User: The target is the histidine kinase-, DNA gyrase B-, and HSP90-like ATPase from Chromatiales, possibly a single domain of it.

Target sequence: MNRELCICAEPEGCILKNGELIFYYVGYFSQNIIHAIGDAVRARLENGETPGAVRRRLFSIFVEMAQNIVHYSSEQLPGGHDPGAEIRAGSVCICREDAHYHIICRNPVTSEWAERLRHVLEDLRQMSRDEIRQAYRRQMREGEPEENSKGAGLGLLTIARDSEGPIDFRLEPGSAGDLIFTLKATL

Starting minibinder: MSEKEKKAIKKAIKEVEKNPKFKGKIEFKPSGENSGILPVYTPHYKYPFLILIENYKDAKKFIEEILSD

The two are predicted to dock like this:
Amino acid sequence: MNRELCICAEPEGCILKNGELIFYYVGYFSQNIIHAIGDAVRARLENGETPGAVRRRLFSIFVEMAQNIVHYSSEQLPGGHDPGAEIRAGSVCICREDAHYHIICRNPVTSEWAERLRHVLEDLRQMSRDEIRQAYRRQMREGEPEENSKGAGLGLLTIARDSEGPIDFRLEPGSAGDLIFTLKATL
Amino acid sequence: MSEKEKKAIKKAIKEVEKNPKFKGKIEFKPSGENSGILPVYTPHYKYPFLILIENYKDAKKFIEEILSD
């Protein structure tokens, strides 16, 4: 397991300060694993006294962060190259700190993808809440291809729509010559 | 989630799929005792978006959001 993907060792990690860990997974992600982990996240949020509206938003953000790992993590499991069978490494954490919930994902990315991520996330930061909701509705209704979009794809739009404030991100050098991407959404 | 509420959710989904504003398909998968997941398939994405719902009101709110302007 790549130790660089461990979120709970971060200085701002919820488990190390004043937070309550709700869910944490470090490992390989696939479509089948997202479905299984998604059900586990739903169950943890339901049992943990999380308010209903917050549960739905946390679930939504978790799924899209997990999908981003499946599609864009630069650490792929050997032999998992079949179409639709992508298996890639990352981590996702859900925690509560005081009155806020945090969802944090972490995965390695190529330098090329890091450049695109920075551009897209900076553009997303410039969008108003109404612009984000409008873009989300349009893409959900009509399904505009992500590779043809000049802005954020539906996954990042979902994360932005369901977050309370600006999405925080970090790009740091990784030990394998790639970058380590960290994304944090707060509710 | 009651069987009556599940039927109402399924009916609402069929209404949305008939709306010309929406190009995709929505499924409903009950999950656990009190929840369900709506996999939403859009024409250009290779994976569904998963929407968590816990009642009919949640499903209606999602539907109203994607159909509003």

Reply: All structures and effects on binding here are computed predictions, not measurements.

User: What does L52I/E54L/F62I in the binder do to affinity?

Reply: It is predicted to reduce it sharply. In the parent sequence, Leu52 rests against the target's Arg42, Arg56 and Phe59, Glu54 forms salt bridges with target Arg55 and Arg56, and Phe62 meets target Met140. This candidate cannot be placed reliably on the target. Losing the negative charge may hurt, but the substitutions cannot be judged separately.

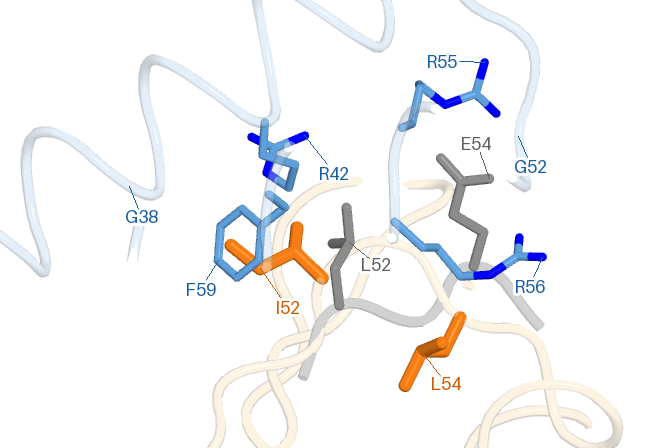
L52I and E54L laid onto the parent pose near target Arg42, Arg55, Arg56 and Phe59, with old side chains gray, new ones orange and target residues blue. Each close-up shows one of several predicted models, with close polar atoms joined by dashes; the text goes by what most predictions agree on, which may be fewer bonds.

User: Should I66D be considered a gain-of-binding variant?

Reply: No, it loses much of its predicted binding. Ile66, in the binder's second helix, lies against target Met140, and its backbone hydrogen-bonds to target Arg141. Aspartate yields no dependable binding arrangement, probably because a short, charged side chain is a poor partner for methionine.

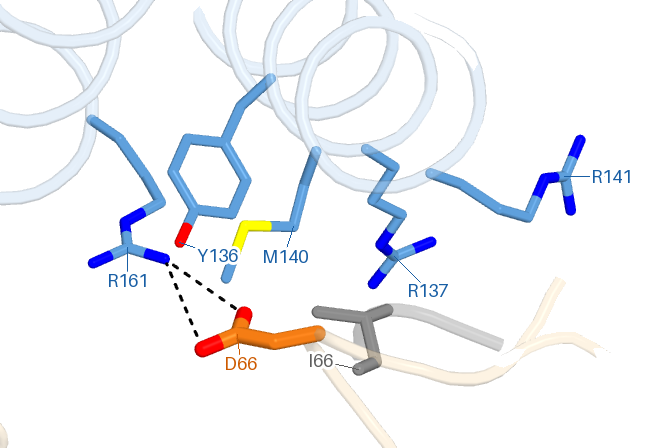
I66D beside target Arg137, Met140 and Arg141.

User: Does I66E weaken the interaction?

Reply: Yes, the modelled interaction is far weaker, and the binder's placement is again uncertain. Glutamate reaches farther than aspartate, but apparently cannot replace isoleucine's hydrophobic contact with target Met140 either, even with target arginines nearby.

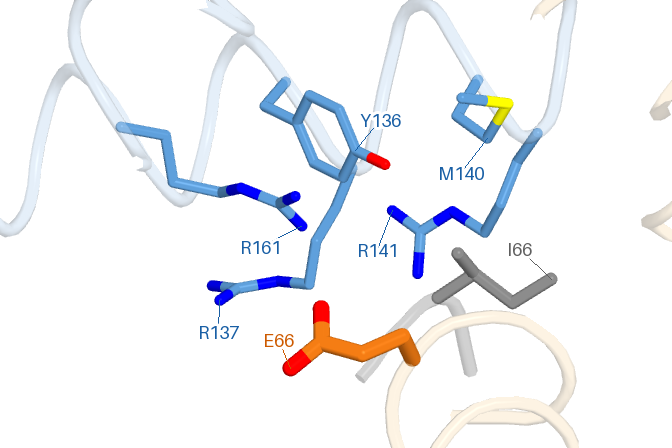
I66E laid onto the parent pose near target Met140, Arg141 and Arg161.

User: Does the K21H/D58I/I66E candidate lose affinity?

Reply: Yes, a large loss is predicted, with no trustworthy pose. Replacing the binder's loop residue Lys21 removes a like charge near target Arg141, but replacing its helical Asp58 removes a salt bridge to target Arg56. I66E is already very damaging alone, so the effects of the other two remain unknown.

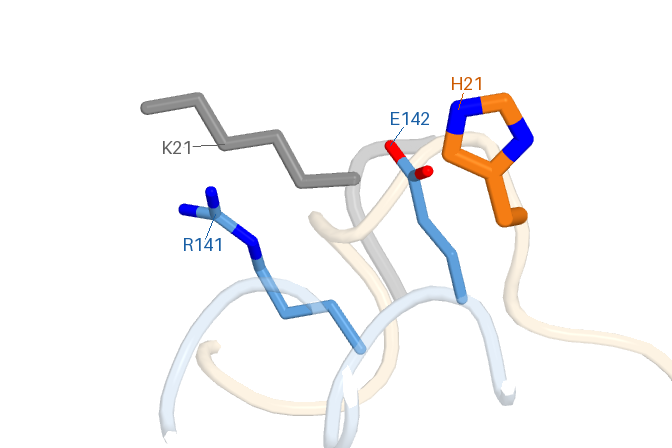
K21H laid onto the parent pose beside target Arg141 and Glu142.

User: What would you expect F22Y/G24N/N34M to do to binding strength?

Reply: Probably weaken it greatly. All three positions lie in binder loops. In the parent sequence, Phe22 grazes target Met140 and Arg141, Gly24 has no lasting contact, and Asn34 hydrogen-bonds to target Glu46. The candidate has no clear placement. Losing that bond or glycine's flexibility could matter, but neither is isolated.

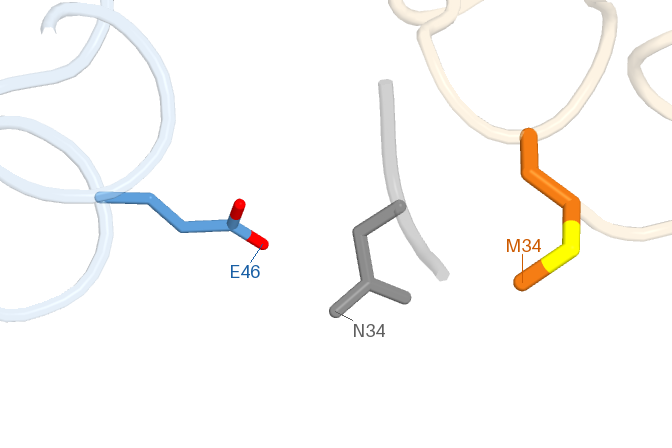
N34M laid onto the parent pose near target Glu46.

User: What does I53R do to affinity?

Reply: It reduces predicted affinity steeply. Ile53, on the binder's third strand, only brushes target Arg56, so lost contact explains little. An arginine might repel that residue or disturb the binder's fold, but the candidate's pose is too uncertain to tell.

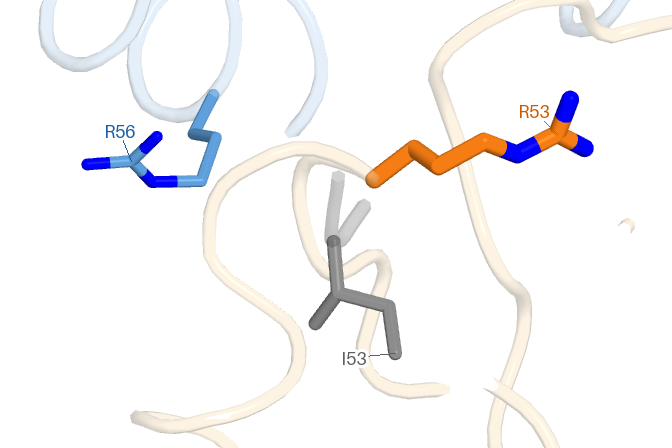
I53R laid onto the parent pose beside target Arg56.

User: Is L67V a gain-of-binding variant?

Reply: No, it is predicted to lose binding. Leu67, in the binder's second helix, has only a marginal contact with target Arg141, and the valine candidate finds no reliable pose. Valine is less suited to helices, which may contribute, though the contacts do not explain the loss.

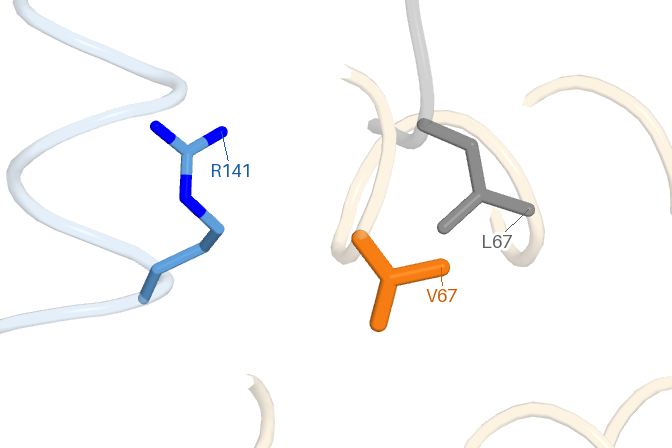
L67V near target Arg141.

User: Does G32P weaken the interaction?

Reply: Yes, it weakens the computed interaction. The binder's Gly32 sits in a loop just within reach of target Arg42, and with proline the docking becomes uncertain. Proline restricts the backbone, so it may prevent a turn that glycine allows.

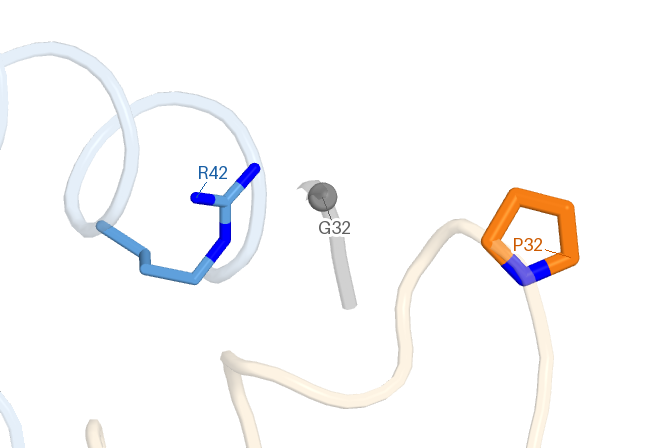
G32P laid onto the parent pose near target Arg42.

User: Does the L52F candidate lose affinity?

Reply: Yes, predicted affinity falls heavily. Leu52, on the binder's third strand, fits among target Arg42, Arg56 and Phe59, whereas phenylalanine gives no convincing complex. Both are hydrophobic, which suggests that size and shape matter at this spot.

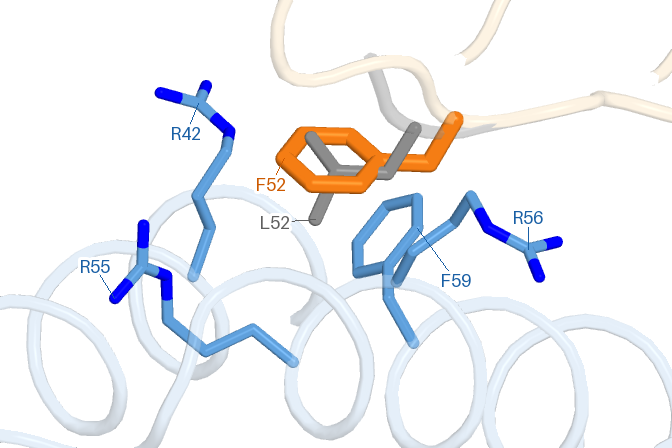
L52F among target Arg42, Arg55, Arg56 and Phe59.

User: What would you expect from S31K/P39S/H44G?

Reply: Probably stronger binding, and this candidate becomes the parent sequence. On the binder's first strand, Ser31 hydrogen-bonds to target Asp39 and Arg42, which Lys31 only skims. Position 39, on the second strand, has no steady contact before or after. The binder's loop residue His44 lies along target Gly143, Glu144 and Pro145, while Gly44 hardly meets the target.

Elsewhere, binder Tyr47 gains a hydrogen bond to target Glu64, Phe22 settles against target Arg141, and Phe49 trades target Glu64 for Tyr136, although Asp58 loses its salt bridge to target Arg56. A more flexible backbone may let neighbouring residues fit better, but no single substitution can take the credit.

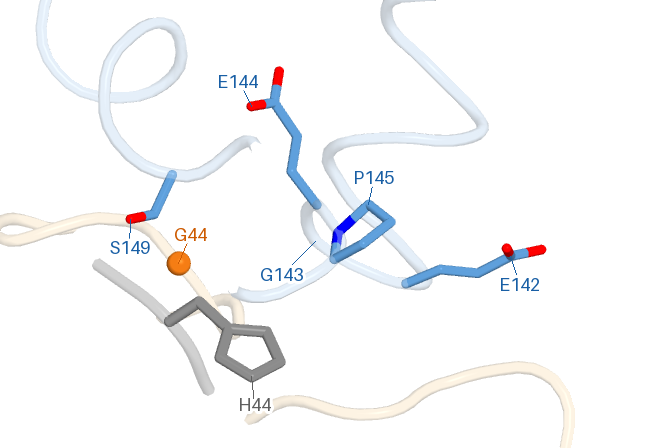
H44G near target Gly143, Glu144, Pro145 and Ser149.

User: What does K57E do to affinity?

Reply: It raises predicted affinity greatly and is carried forward. Neither lysine nor glutamate at this position in the binder's second helix keeps contact with the target. Elsewhere, binder Tyr45 gains a hydrogen bond to target Glu144, Lys31 leans on target Arg42, and Phe49 returns to target Glu64, while Asp69 loses a salt bridge to target Arg141. These exchanges do not clearly explain so large a gain. The charge reversal may suit the positive patch around target Arg55 and Arg56 from a distance.

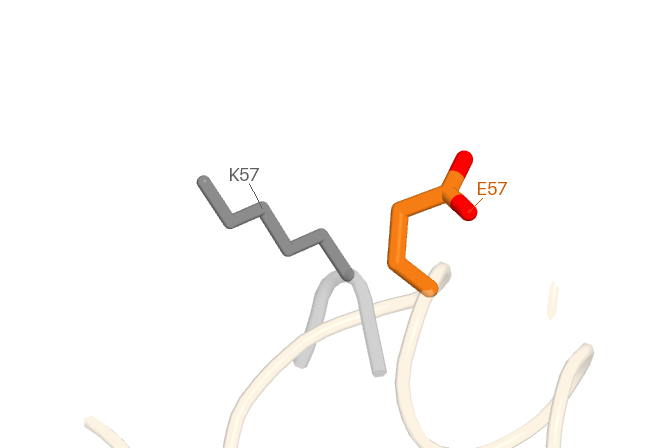
K57E with the old binder laid onto the new pose and no target residue close enough to draw.

User: Should I66W be considered a gain-of-binding variant?

Reply: No, modelled binding is far weaker. Tryptophan still contacts target Met140, but the backbone hydrogen bond to target Arg141 disappears and the binder shifts. Binder Phe22 and Lys23 also lose their hold on Arg141, and new contacts, such as binder Asn34 with target Glu46, apparently do not compensate. Taken with the acidic substitutions, this suggests that position 66 needs a hydrophobic side chain of moderate size.

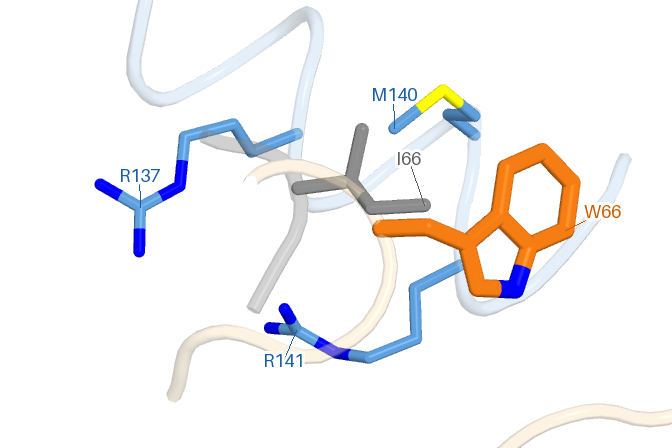
I66W beside target Arg137, Met140 and Arg141.

User: Does E54D weaken the interaction?

Reply: Yes, the predicted interaction weakens severely. In this binder loop, glutamate bridges to target Arg55 and Arg56, whereas aspartate reaches only Arg55 and sits near the like-charged target Glu46. Binder Lys31 and Ser35 also lose contacts with target Arg42. Reach seems to matter as well as charge.

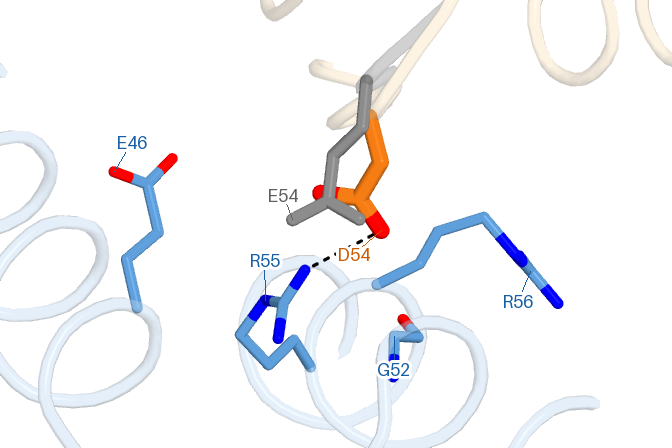
E54D near target Glu46, Arg55 and Arg56.

User: Does E54D/F62W/E65F lose affinity?

Reply: Yes, computed affinity drops. In the parent sequence's second helix, Glu65 lies against target Tyr136 and Arg137 and pairs with Arg161, while Phe62 lightly contacts target Tyr136 and Met140. The candidate shifts: Trp62 meets target Ala36 and Ile37, Phe65 meets target Ile33 and Ala36, and Asp54 pairs with target Arg44 instead of Arg55 and Arg56. The new aromatic groups may favor a different hydrophobic patch at the expense of the original site.

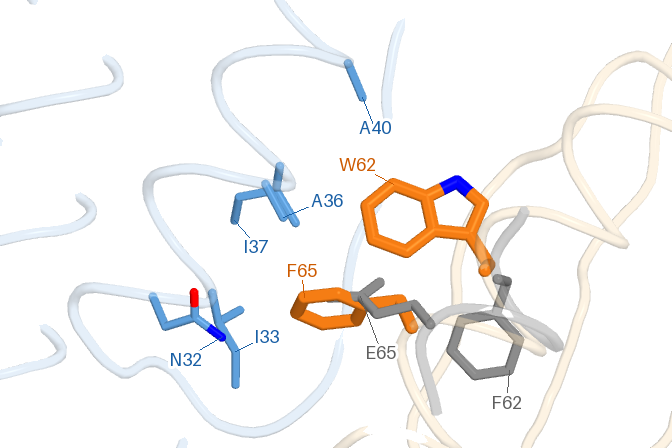
E65F and F62W near target Ile33, Ala36 and Ile37, with the old binder laid onto the new pose.

User: What would you expect Y47E/F49H/L52Q to do to binding?

Reply: Probably weaken it a great deal. The binder's loop residue Tyr47 hydrogen-bonds to target Glu64 and lies against Gln67 and His71, whereas Glu47 contacts only target Gln31 and Gln67. On the binder's third strand, His49 keeps phenylalanine's contacts with target Met140 and Leu154 and adds hydrogen bonds to target Glu64 and Tyr136. Gln52 retains leucine's neighbours. Burying polar groups may cost more than the new bonds repay, though each substitution's share is unknown.

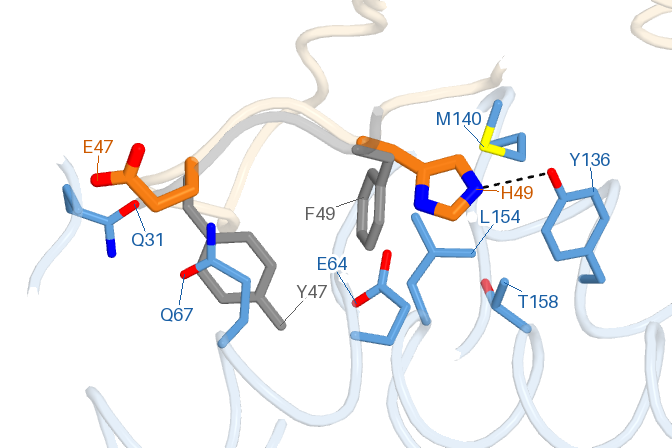
F49H and Y47E among target Gln31, Glu64, Gln67, Tyr136, Met140 and Leu154.

User: What does T42S do to affinity?

Reply: It reduces predicted affinity sharply. Like threonine, serine in this binder loop contacts target Met140, and it adds a hydrogen bond to that residue's backbone. Farther away, however, binder Lys31 and Ser35 lose contacts in the target's Asp39 and Arg42 patch. Threonine's methyl group may help position the loop, but the local contacts do not account for the loss.

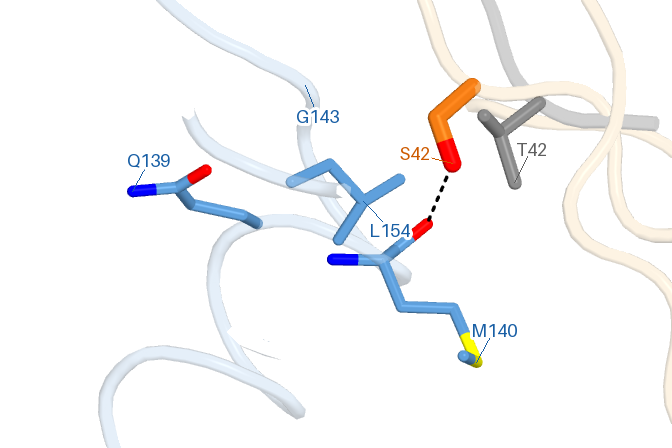
T42S beside target Gln139, Met140, Gly143 and Leu154.

User: Is I51V a gain-of-binding variant?

Reply: Yes, it is predicted to gain binding, and it is kept. Ile51, on the binder's third strand, grazes target Tyr136, while valine has no persistent contact. Binder Thr42 exchanges its packing against target Met140 for hydrogen bonds to the backbone of target Gln139, Met140 and Gly143. Binder Tyr45 and Tyr47 lose their hydrogen bonds to target Glu144 and Glu64, respectively. The benefit looks indirect, perhaps because a smaller side chain lets the loop settle differently.

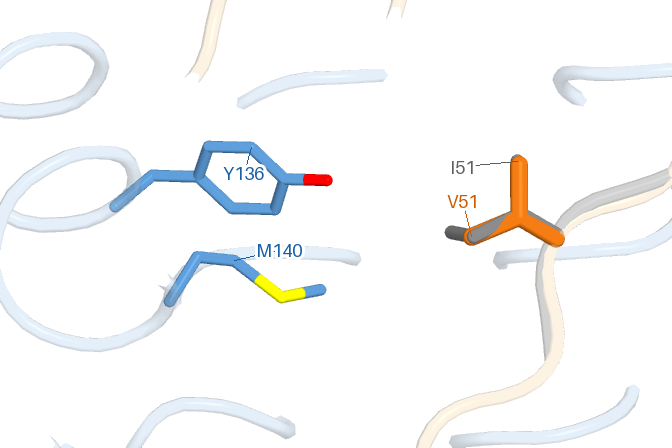
I51V near target Tyr136 and Met140.

User: Which candidate is best overall?

Reply: The one carrying S31K/P39S/H44G/I51V/K57E. It is predicted to bind far better than the starting minibinder, and its interface is modelled with confidence.

Its sequence: MSEKEKKAIKKAIKEVEKNPKFKGKIEFKPKGENSGILSVYTPGYKYPFLVLIENYEDAKKFIEEILSD

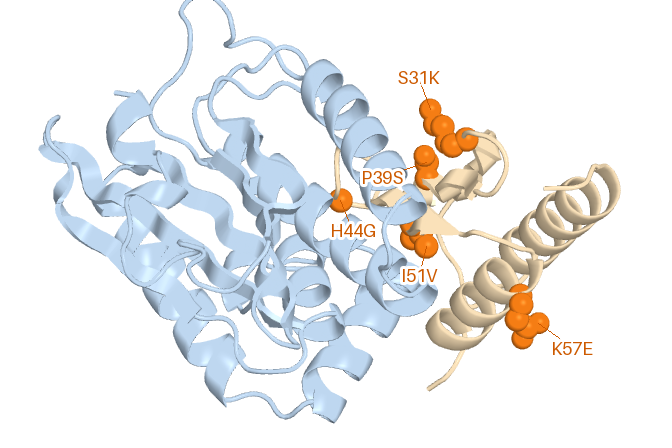
The whole final complex, with the target pale blue, the binder pale orange and side chains that differ from the start as orange spheres.

User: What does this target want from a binder?

Reply: The predictions favor hydrophobic cover over two patches. Binder Ile37, Leu50 and Leu52 gather around target Phe59, while binder Val40, Phe49, Phe62 and Ile66 surround target Met140. Fit appears important, with leucine preferred at 52 and isoleucine at 66.

Around these patches, they favor acidic side chains facing arginines: binder Glu54, Asp58 and Glu65 pair with target Arg55, Arg56 and Arg161, respectively. Binder Lys31 pairs with target Asp39, the backbones of binder Lys23 and Ile66 hold target Arg141, and binder Thr42, Tyr45 and Tyr47 hydrogen-bond to the target's backbone. Glutamate at binder position 57 and valine at 51 are favored even without direct contact.

In the binder, the predictions argue against acidic or very bulky residues at 66, phenylalanine at 52, arginine at 53, proline at 32, valine at 67, and making 47, 49 and 52 more polar together. Even conservative shortening, of Glu54 to aspartate or Thr42 to serine, carries a large predicted cost.